Editing a minibinder against a class E sortase

A surface built largely from loops asks a binder to do several kinds of chemistry at once. Exposed rings and aliphatic side chains need cover, while the hydroxyls and backbone groups between them need hydrogen-bond partners to replace any water pushed aside. The site on this class E sortase from Actinomycetota was such a surface, with a positively charged helical patch beside the loops. All structures and binding outcomes described here came from computational prediction, and none was measured.

The target sequence was: MRARAEAGEPLGRVRMPTIGVSTVFVEGTDTDSLRSGPGHYPGTPLPGARGTVAIAGHRTTYGAPFRKLDRLRRGHRVQVETSYGRFTYTVERIQIVAPTALWVTRRVGHDRLVLTACHPLYSAAQRIVVFARLTGSKPR

The starting binder, a 78-residue minibinder, was: QKVTEADLYRLEDLLEDLQESKDPKERRSYAKQIKSLLNFFLANFESSELFEADDFEALQKARERIEKEIAEIEKELQ

Modelled complex:
Amino acid sequence: MRARAEAGEPLGRVRMPTIGVSTVFVEGTDTDSLRSGPGHYPGTPLPGARGTVAIAGHRTTYGAPFRKLDRLRRGHRVQVETSYGRFTYTVERIQIVAPTALWVTRRVGHDRLVLTACHPLYSAAQRIVVFARLTGSKPR
Amino acid sequence: QKVTEADLYRLEDLLEDLQESKDPKERRSYAKQIKSLLNFFLANFESSELFEADDFEALQKARERIEKEIAEIEKELQ
Repeated sequence: MRARAEAGEPLGRVRMPTIGVSTVFVEGTDTDSLRSGPGHYPGTPLPGARGTVAIAGHRTTYGAPFRKLDRLRRGHRVQVETSYGRFTYTVERIQIVAPTALWVTRRVGHDRLVLTACHPLYSAAQRIVVFARLTGSKPR
Repeated sequence: QKVTEADLYRLEDLLEDLQESKDPKERRSYAKQIKSLLNFFLANFESSELFEADDFEALQKARERIEKEIAEIEKELQ
């Protein structure tokens, strides 16, 4: 794994079979990066690493990769494939938070992925957050 | 008339501008523009390829929310 990735750089593919998502995700959550696809939060670990990995995505624009994020439920799978491995996360809960809820990316007692998007549809007032625990890892 | 991706981008920008603005007059302007776009989306829902079946209810709820927001802003400005 490289020590740094540039904003907009493709990092891999995220899949959520239950809601029909399969798309390339990129480094960065700035405006330009998120136009290209879901974006990895700078400063959080890369997928598969220890800690909390975070990825944001649009719900209504630029292909709307996270449009159906609210359809995920406990037990659904989020699969992340990168050049260095394939990782499976299992959804544990979904929560609606304020846009300023930075605590969602904090380290907890297990390795996890957090997915974020605006909530509800056609609103920027809140964020929907999916918390998924690392349950499978196949490094290359 | 059909709704385009540019119309969706404009709505998203306005929603963010409203979220960030602290000036009631700016907020009123953003909110009224949002309402106008939502009315346009609802009026052209059937003719537009961008929307899924469940978008109609979501757009109606968004219009209800923005109408309440406008009323609250106008009370602040009285």

In the starting model, the binder's first helix laid Tyr9 against target Thr61 and Tyr62, and its Glu12 hydrogen-bonded to target His58 and Thr61. Binder Leu11, Leu15, Asp55, Ala58 and Leu59 gathered around target Tyr122. Binder Glu52, Asp54 and Asp55 formed salt bridges with target Arg67, and Asp54 also reached Arg71. Further along the third helix, binder Arg65 met target Pro120 and Leu121. Each candidate was made from the best design so far, called the parent, and compared with it. Edits always refer to binder residues.

The first candidate changed Arg65 to Gln, and computed binding went down sharply. In the parent, this arginine lay along target Pro120 and hydrogen-bonded to the backbone of Leu121. With glutamine, the binder could not be placed reliably on the target, so there were no new contacts to read. Glutamine can donate hydrogen bonds, but it is shorter and uncharged, and it may have been unable to span the same distance. The parent was kept.

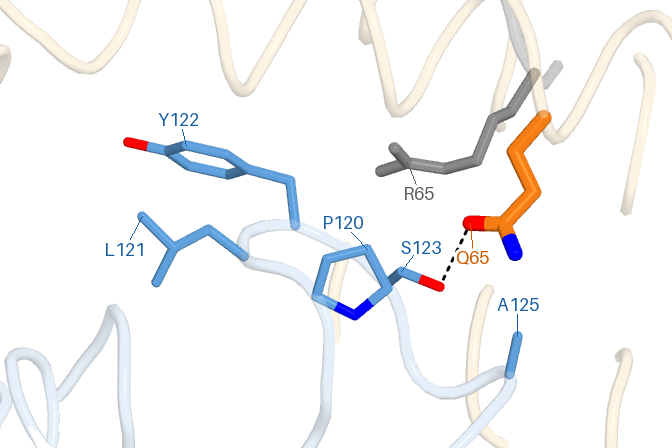
Arg65 to Gln near target Pro120, Leu121 and Tyr122, with the old side chain in gray, the new one in orange and the target's residues in blue. The close-ups each come from a single predicted structure, whose polar contacts are dashed; some don't hold up in repeat predictions, and the text doesn't count them.

The next candidate combined Glu12 to Leu, Leu15 to Gln, Gln19 to Leu and Glu52 to Gln, and it underperformed badly in silico. Leu12 only grazed target His58 and Thr61, where glutamate had made hydrogen bonds. Gln15 exchanged nonpolar contact with target Tyr122 for a hydrogen bond to its backbone, while staying against Ser123. Leu19 settled against target Pro99, which glutamine had merely brushed. In the loop before the third helix, Gln52 still touched target Arg67 but lacked the charge for a salt bridge. The lost polar pairings were plausible causes, though the drop could not be assigned to any one edit. None was carried forward.

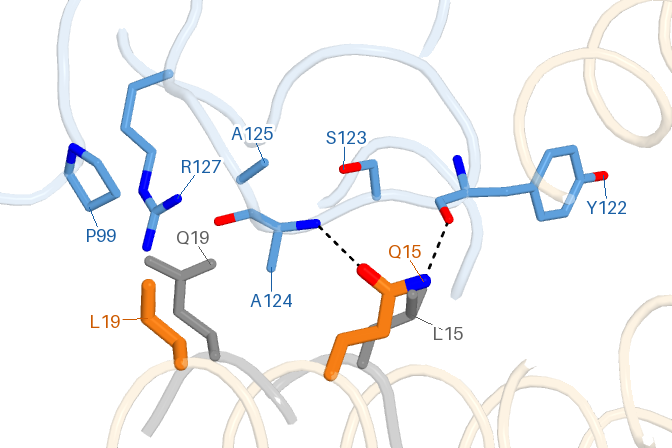
Leu15 to Gln and Gln19 to Leu, shown with target Pro99, Tyr122, Ser123 and Ala124.

Changing Leu15 to His on its own put predicted binding far below the parent's. Leucine had rested against target Tyr122 and Ser123 from the first helix, whereas the histidine variant gave no trustworthy arrangement of the complex. A flat, polar ring probably made a poor substitute for a branched hydrocarbon beside the tyrosine. Leu15 stayed.

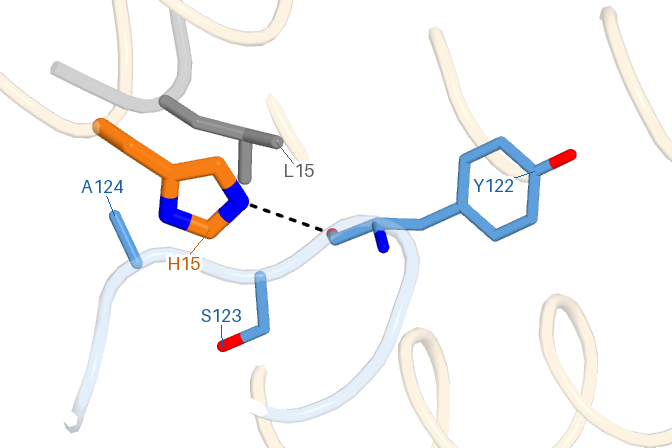
Leu15 to His beside target Tyr122, Ser123 and Ala124.

With Leu8 to Lys, the modelled interface improved. Leucine, early in the first helix, had been only in glancing contact with target Thr60, Thr61 and Tyr122. Lysine made a hydrogen bond to the backbone of Thr60. Its long, flexible chain ends in an amine suited to an exposed carbonyl oxygen, which likely turned a loosely used position into a specific attachment. This candidate became the parent.

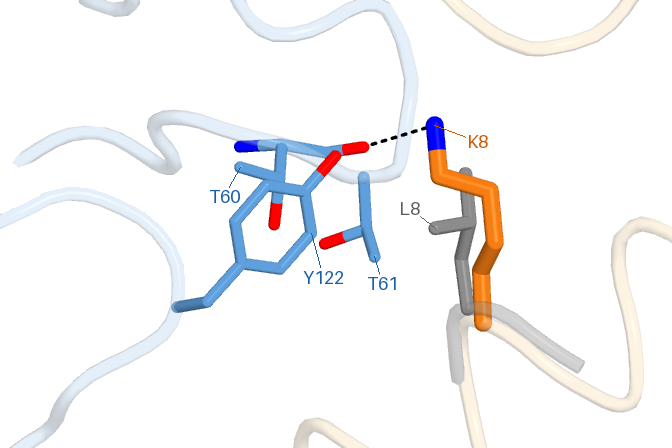
Leu8 to Lys near target Thr60, Thr61 and Tyr122.

Phe51 to Val came next, and computed binding fell steeply. The phenylalanine, in the loop leading to the third helix, had only skimmed target Tyr122, and valine made no lasting contact with the target. So small a change in contacts did not explain so large a loss. The ring may have supported the binder's own fold or positioned the acidic residues that follow it. The edit was dropped.

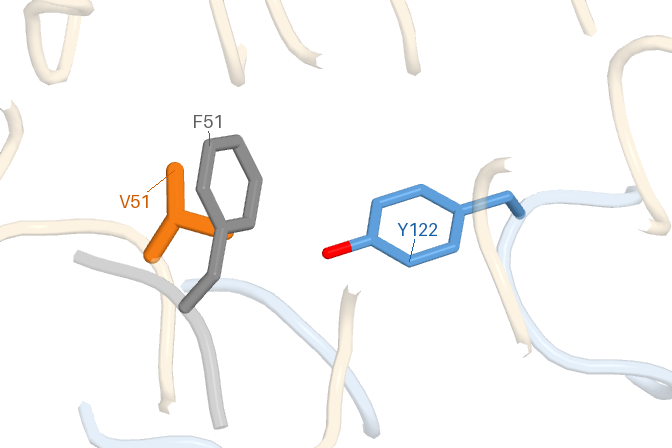
Phe51 to Val, shown with target Tyr122.

A candidate carrying Tyr9 to Glu performed about as well as the parent in silico. Tyrosine had leaned on target Thr61 and Tyr62. Glutamate gave up Thr61, remained against Tyr62 and added a hydrogen bond to it. The new polar interaction may have offset the lost surface, suggesting that this first-helix position did not require a ring. With no advantage to the edit, Tyr9 was retained.

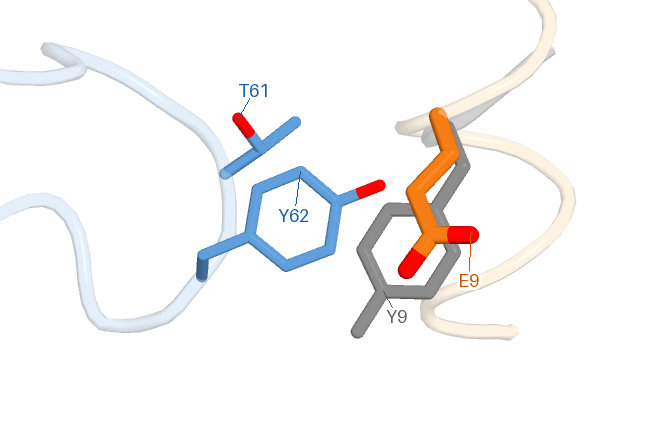
Tyr9 to Glu next to target Thr61 and Tyr62.

Glu12 to Ser, Glu16 to Asp, Phe51 to Tyr and Asp55 to Gly were then made together, and the candidate scored far below the parent in predicted binding. No dependable docking emerged, leaving only the old contacts as evidence. Glu12 had hydrogen-bonded to target His58 and Thr61. Asp55 had both paired with target Arg67 and hydrogen-bonded to Tyr122. Glu16 and Phe51 had been in faint contact with target Ala124 and Tyr122, respectively. Serine has much less reach than glutamate, and glycine removes the side chain and tends to loosen a helix, but the separate effects were unknown. The parent stood.

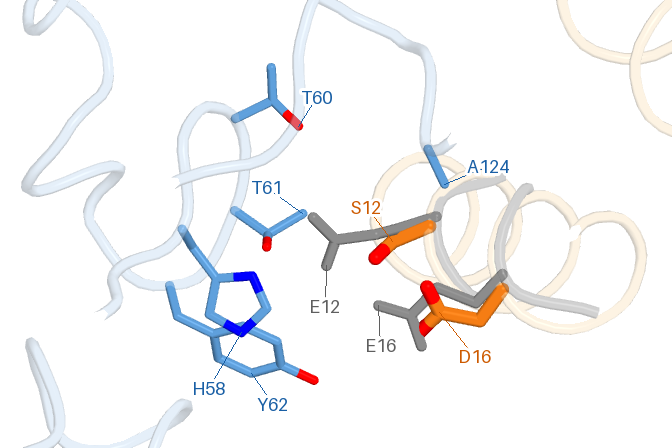
Glu12 to Ser and Glu16 to Asp, with the variant laid onto the earlier design's pose near target His58, Thr61 and Ala124.

When Glu16 was changed to His, computed binding went up. From its place in the first helix, glutamate had hardly reached target Ala124, while histidine rested firmly against it. A compact ring probably covered the alanine's methyl group better than a carboxylate, which prefers to stay in water. His16 joined Lys8 in the new parent.

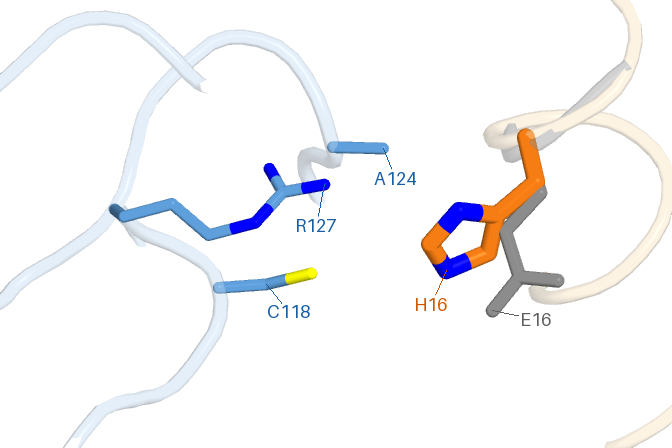
Glu16 to His, shown with target Cys118, Ala124 and Arg127.

Arg65 to His underperformed the parent by a wide margin in silico. Arginine's contact with target Pro120 and its hydrogen bond to the Leu121 backbone gave way to a complex too uncertain to interpret. Like glutamine, histidine offers a hydrogen-bond donor on a shorter side chain, so the result suggested that polarity without reach was insufficient. Arg65 was kept.

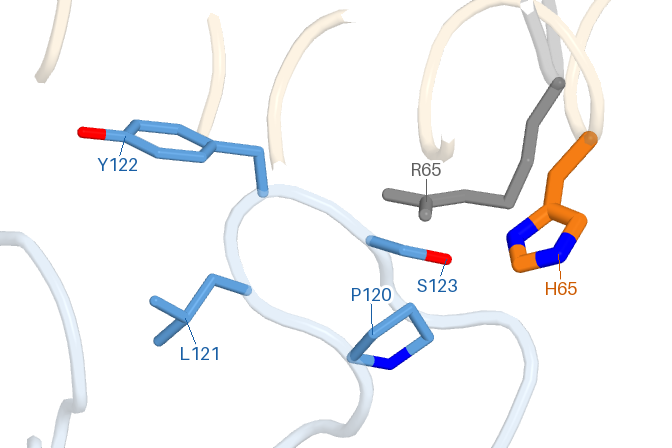
Arg65 to His near target Pro120, Leu121 and Tyr122.

Gln19 to Leu, now tested alone, left the modelled interface about as good as before. In this parent, Gln19 lay against target Pro99, Ala124 and Ala125. Leucine kept Pro99 and Ala124 but lost Ala125. A nonpolar side chain was a reasonable match for these neighbors, yet it seemed to offer nothing beyond what glutamine supplied. The edit was not adopted, and it now looked an unlikely cause of the earlier combined candidate's decline.

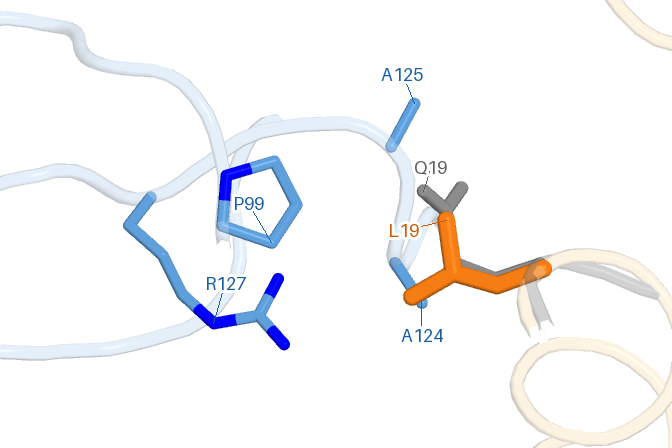
Gln19 to Leu among target Pro99, Ala124 and Ala125.

On changing His16 to Trp, the modelled interface deteriorated. Tryptophan kept histidine's contact with target Ala124 and extended to Cys118 and Arg127, both on strands. Touching more of the target therefore did not improve the prediction. The contacts alone gave no reason, although the bulky double ring may have crowded the site or hindered Arg127's access to water. His16 remained.

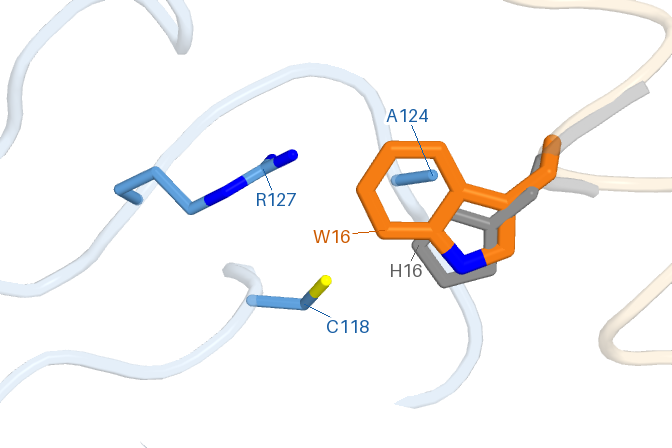
His16 to Trp, shown with target Cys118, Ala124 and Arg127.

Glu12 to Leu, as a single edit, sent computed binding down a long way. Leucine still sat against target Thr61, but glutamate's hydrogen bonds to His58 and Thr61 were gone. Covering these polar groups without giving them a partner was the likely cost. Both earlier combined candidates had also replaced Glu12, which may have contributed to their losses without clearing the other edits. The parent was unchanged.

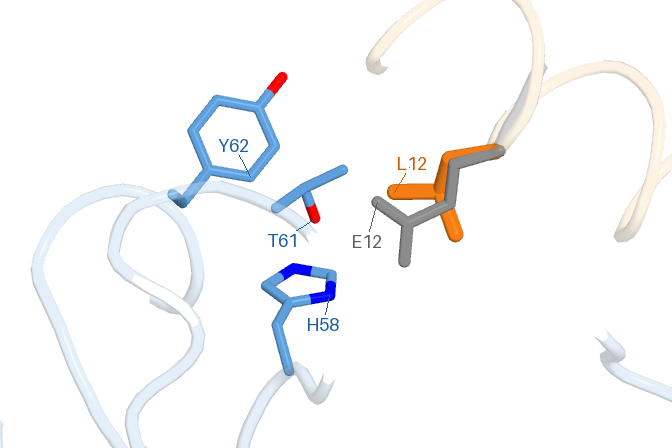
Glu12 to Leu facing target His58, Thr61 and Tyr62.

A candidate with Asp17 to Ser, Gln19 to Glu, Glu64 to Ala and Glu72 to Ala outperformed the parent in silico. Only position 19 had a persistent contact with the target, and glutamate there stayed against Ala124 and Ala125 while leaving Pro99. Position 17 in the first helix and positions 64 and 72 in the third lay clear of the interface before and after. The contacts did not account for the gain. Alanine's preference for helices or the reduced net negative charge might have helped, but no edit could be credited individually. All four passed into the new parent.

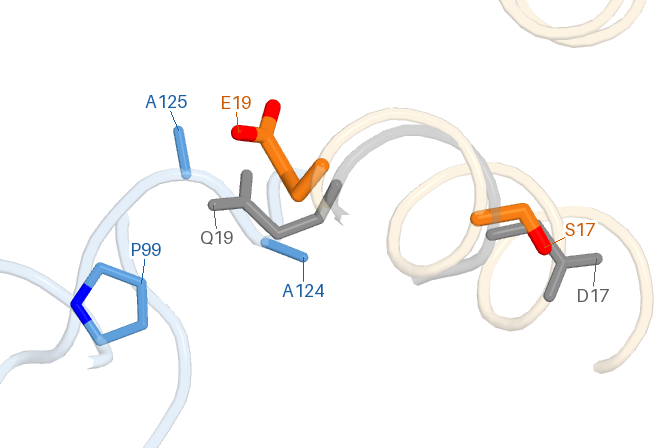
Gln19 to Glu and Asp17 to Ser, shown with target Pro99, Ala124 and Ala125.

His16 to Phe left computed binding essentially level. Phenylalanine preserved the contact with target Ala124 and added Cys118, without extending to Arg127 as tryptophan had. Taken with the glutamate and tryptophan results, this suggested that a single ring suited the position, whether or not it carried polar atoms. The parent kept its histidine.

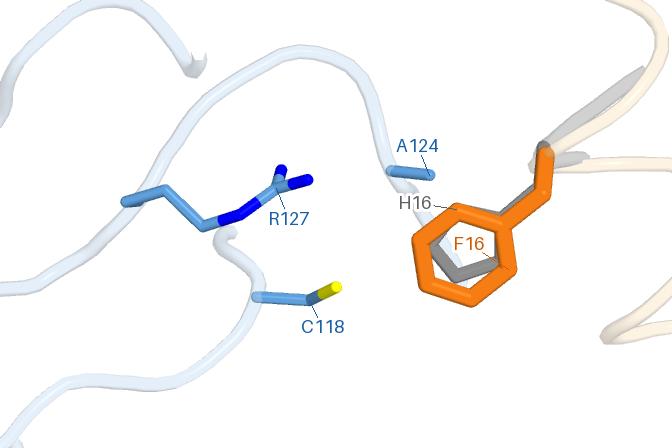
His16 to Phe near target Cys118, Ala124 and Arg127.

Reverting Lys8 to Leu scored below the parent in predicted binding. The hydrogen bond to the target's Thr60 backbone disappeared, and leucine again made only fleeting contact with Thr60, Thr61 and Tyr122. Binder Glu19 picked up target Pro99, which evidently did not compensate. Lysine had now been favored over leucine in two different backgrounds, supporting the inference that its hydrogen bond mattered. It was retained.

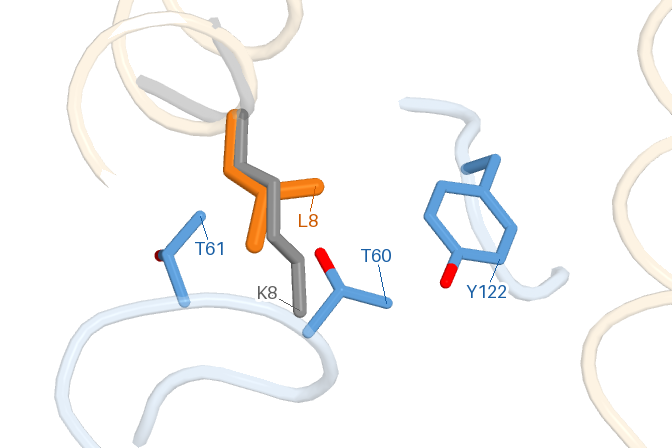
Lys8 to Leu beside target Thr60, Thr61 and Tyr122.

The modelled interface deteriorated greatly with Arg65 to Leu. Leucine maintained the contact with target Pro120 but could not hydrogen-bond to the Leu121 backbone. Contacts also shifted elsewhere, as binder Leu15 left target Tyr122 and both His16 and Glu19 left Ala124. In exchange, binder Lys8 lay against target Thr60, Phe51 met Tyr122, and Glu19 formed a salt bridge with Arg127. These distant changes suggested that arginine had helped set how the whole binder sat. The edit was discarded.

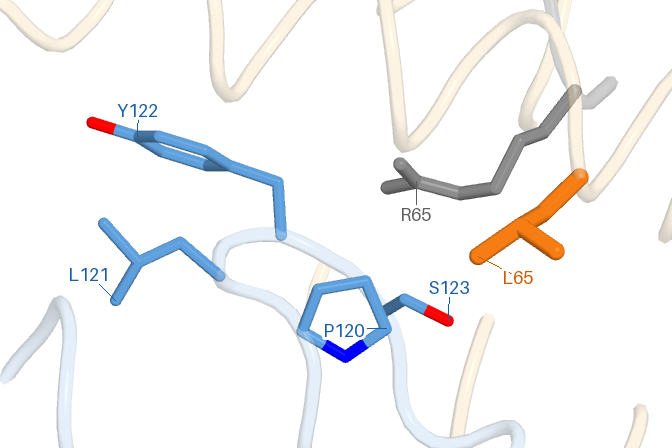
Arg65 to Leu, shown with target Pro120, Leu121 and Tyr122.

Arg65 to Tyr lowered computed binding by a large amount. Tyrosine touched target Pro120 and Ala125 and hydrogen-bonded to Gln126, but the bond to the Leu121 backbone was lost. Again binder Leu15 came away from target Tyr122, and His16 and Glu19 from Ala124. Binder Glu19 paired with target Arg127, while Phe51 and Ala62 met Tyr122. A hydrogen bond to a different partner apparently could not replace the original. Across glutamine, histidine, leucine and tyrosine, the simplest inference was that the site favored arginine's combination of length and a charged donor tip. The parent was kept.

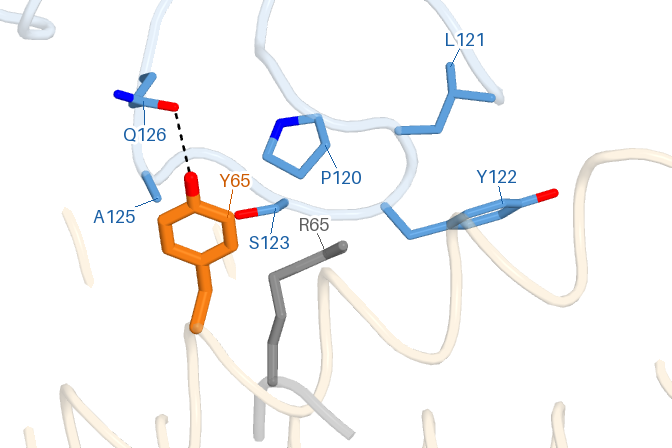
Arg65 to Tyr among target Pro120, Leu121, Ala125 and Gln126.

The best design overall therefore carried Leu8 to Lys, Glu16 to His, Asp17 to Ser, Gln19 to Glu, Glu64 to Ala and Glu72 to Ala. It far outperformed the starting binder in silico, and its interface was predicted with confidence.

Its sequence was: QKVTEADKYRLEDLLHSLEESKDPKERRSYAKQIKSLLNFFLANFESSELFEADDFEALQKARARIEKEIAAIEKELQ

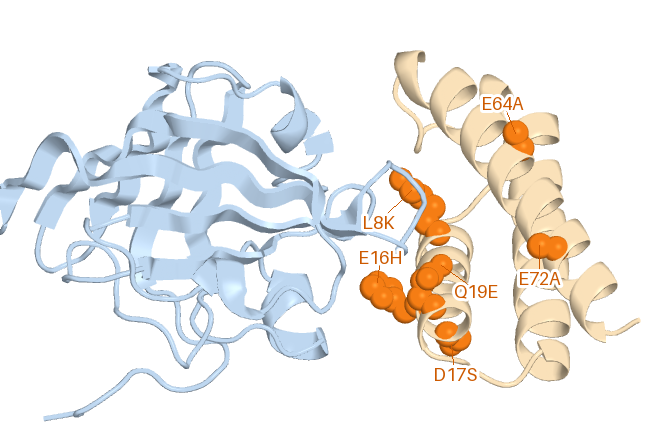
The whole final complex, with the target in pale blue, the binder in pale orange and the side chains that differ from the start as orange spheres.

The predictions favored a binder that surrounded target Tyr122 with nonpolar side chains and made well-placed polar contacts on either side. Leu15 belonged to that nonpolar group, along with the untested Leu11, Ala58 and Leu59. The key polar positions were Arg65, reaching the target's Leu121 backbone, and Glu12, accepting hydrogen bonds from target His58 and Thr61. Lysine at position 8 added a donor for the target's Thr60 backbone, and a single ring at position 16, histidine or phenylalanine, covered target Ala124. The acidic Glu52, Asp54 and Asp55 complemented the target's Arg67 and Arg71 patch, although none was tested alone. Positions 9 and 19 were more tolerant.

The predictions argued against replacing Arg65, putting leucine at position 12 or histidine at 15, enlarging position 16 to tryptophan, and shrinking Phe51 to valine despite its faint contact with the target. They favored keeping the specific hydrogen bonds and matching side-chain size to the site over simply touching more of the target.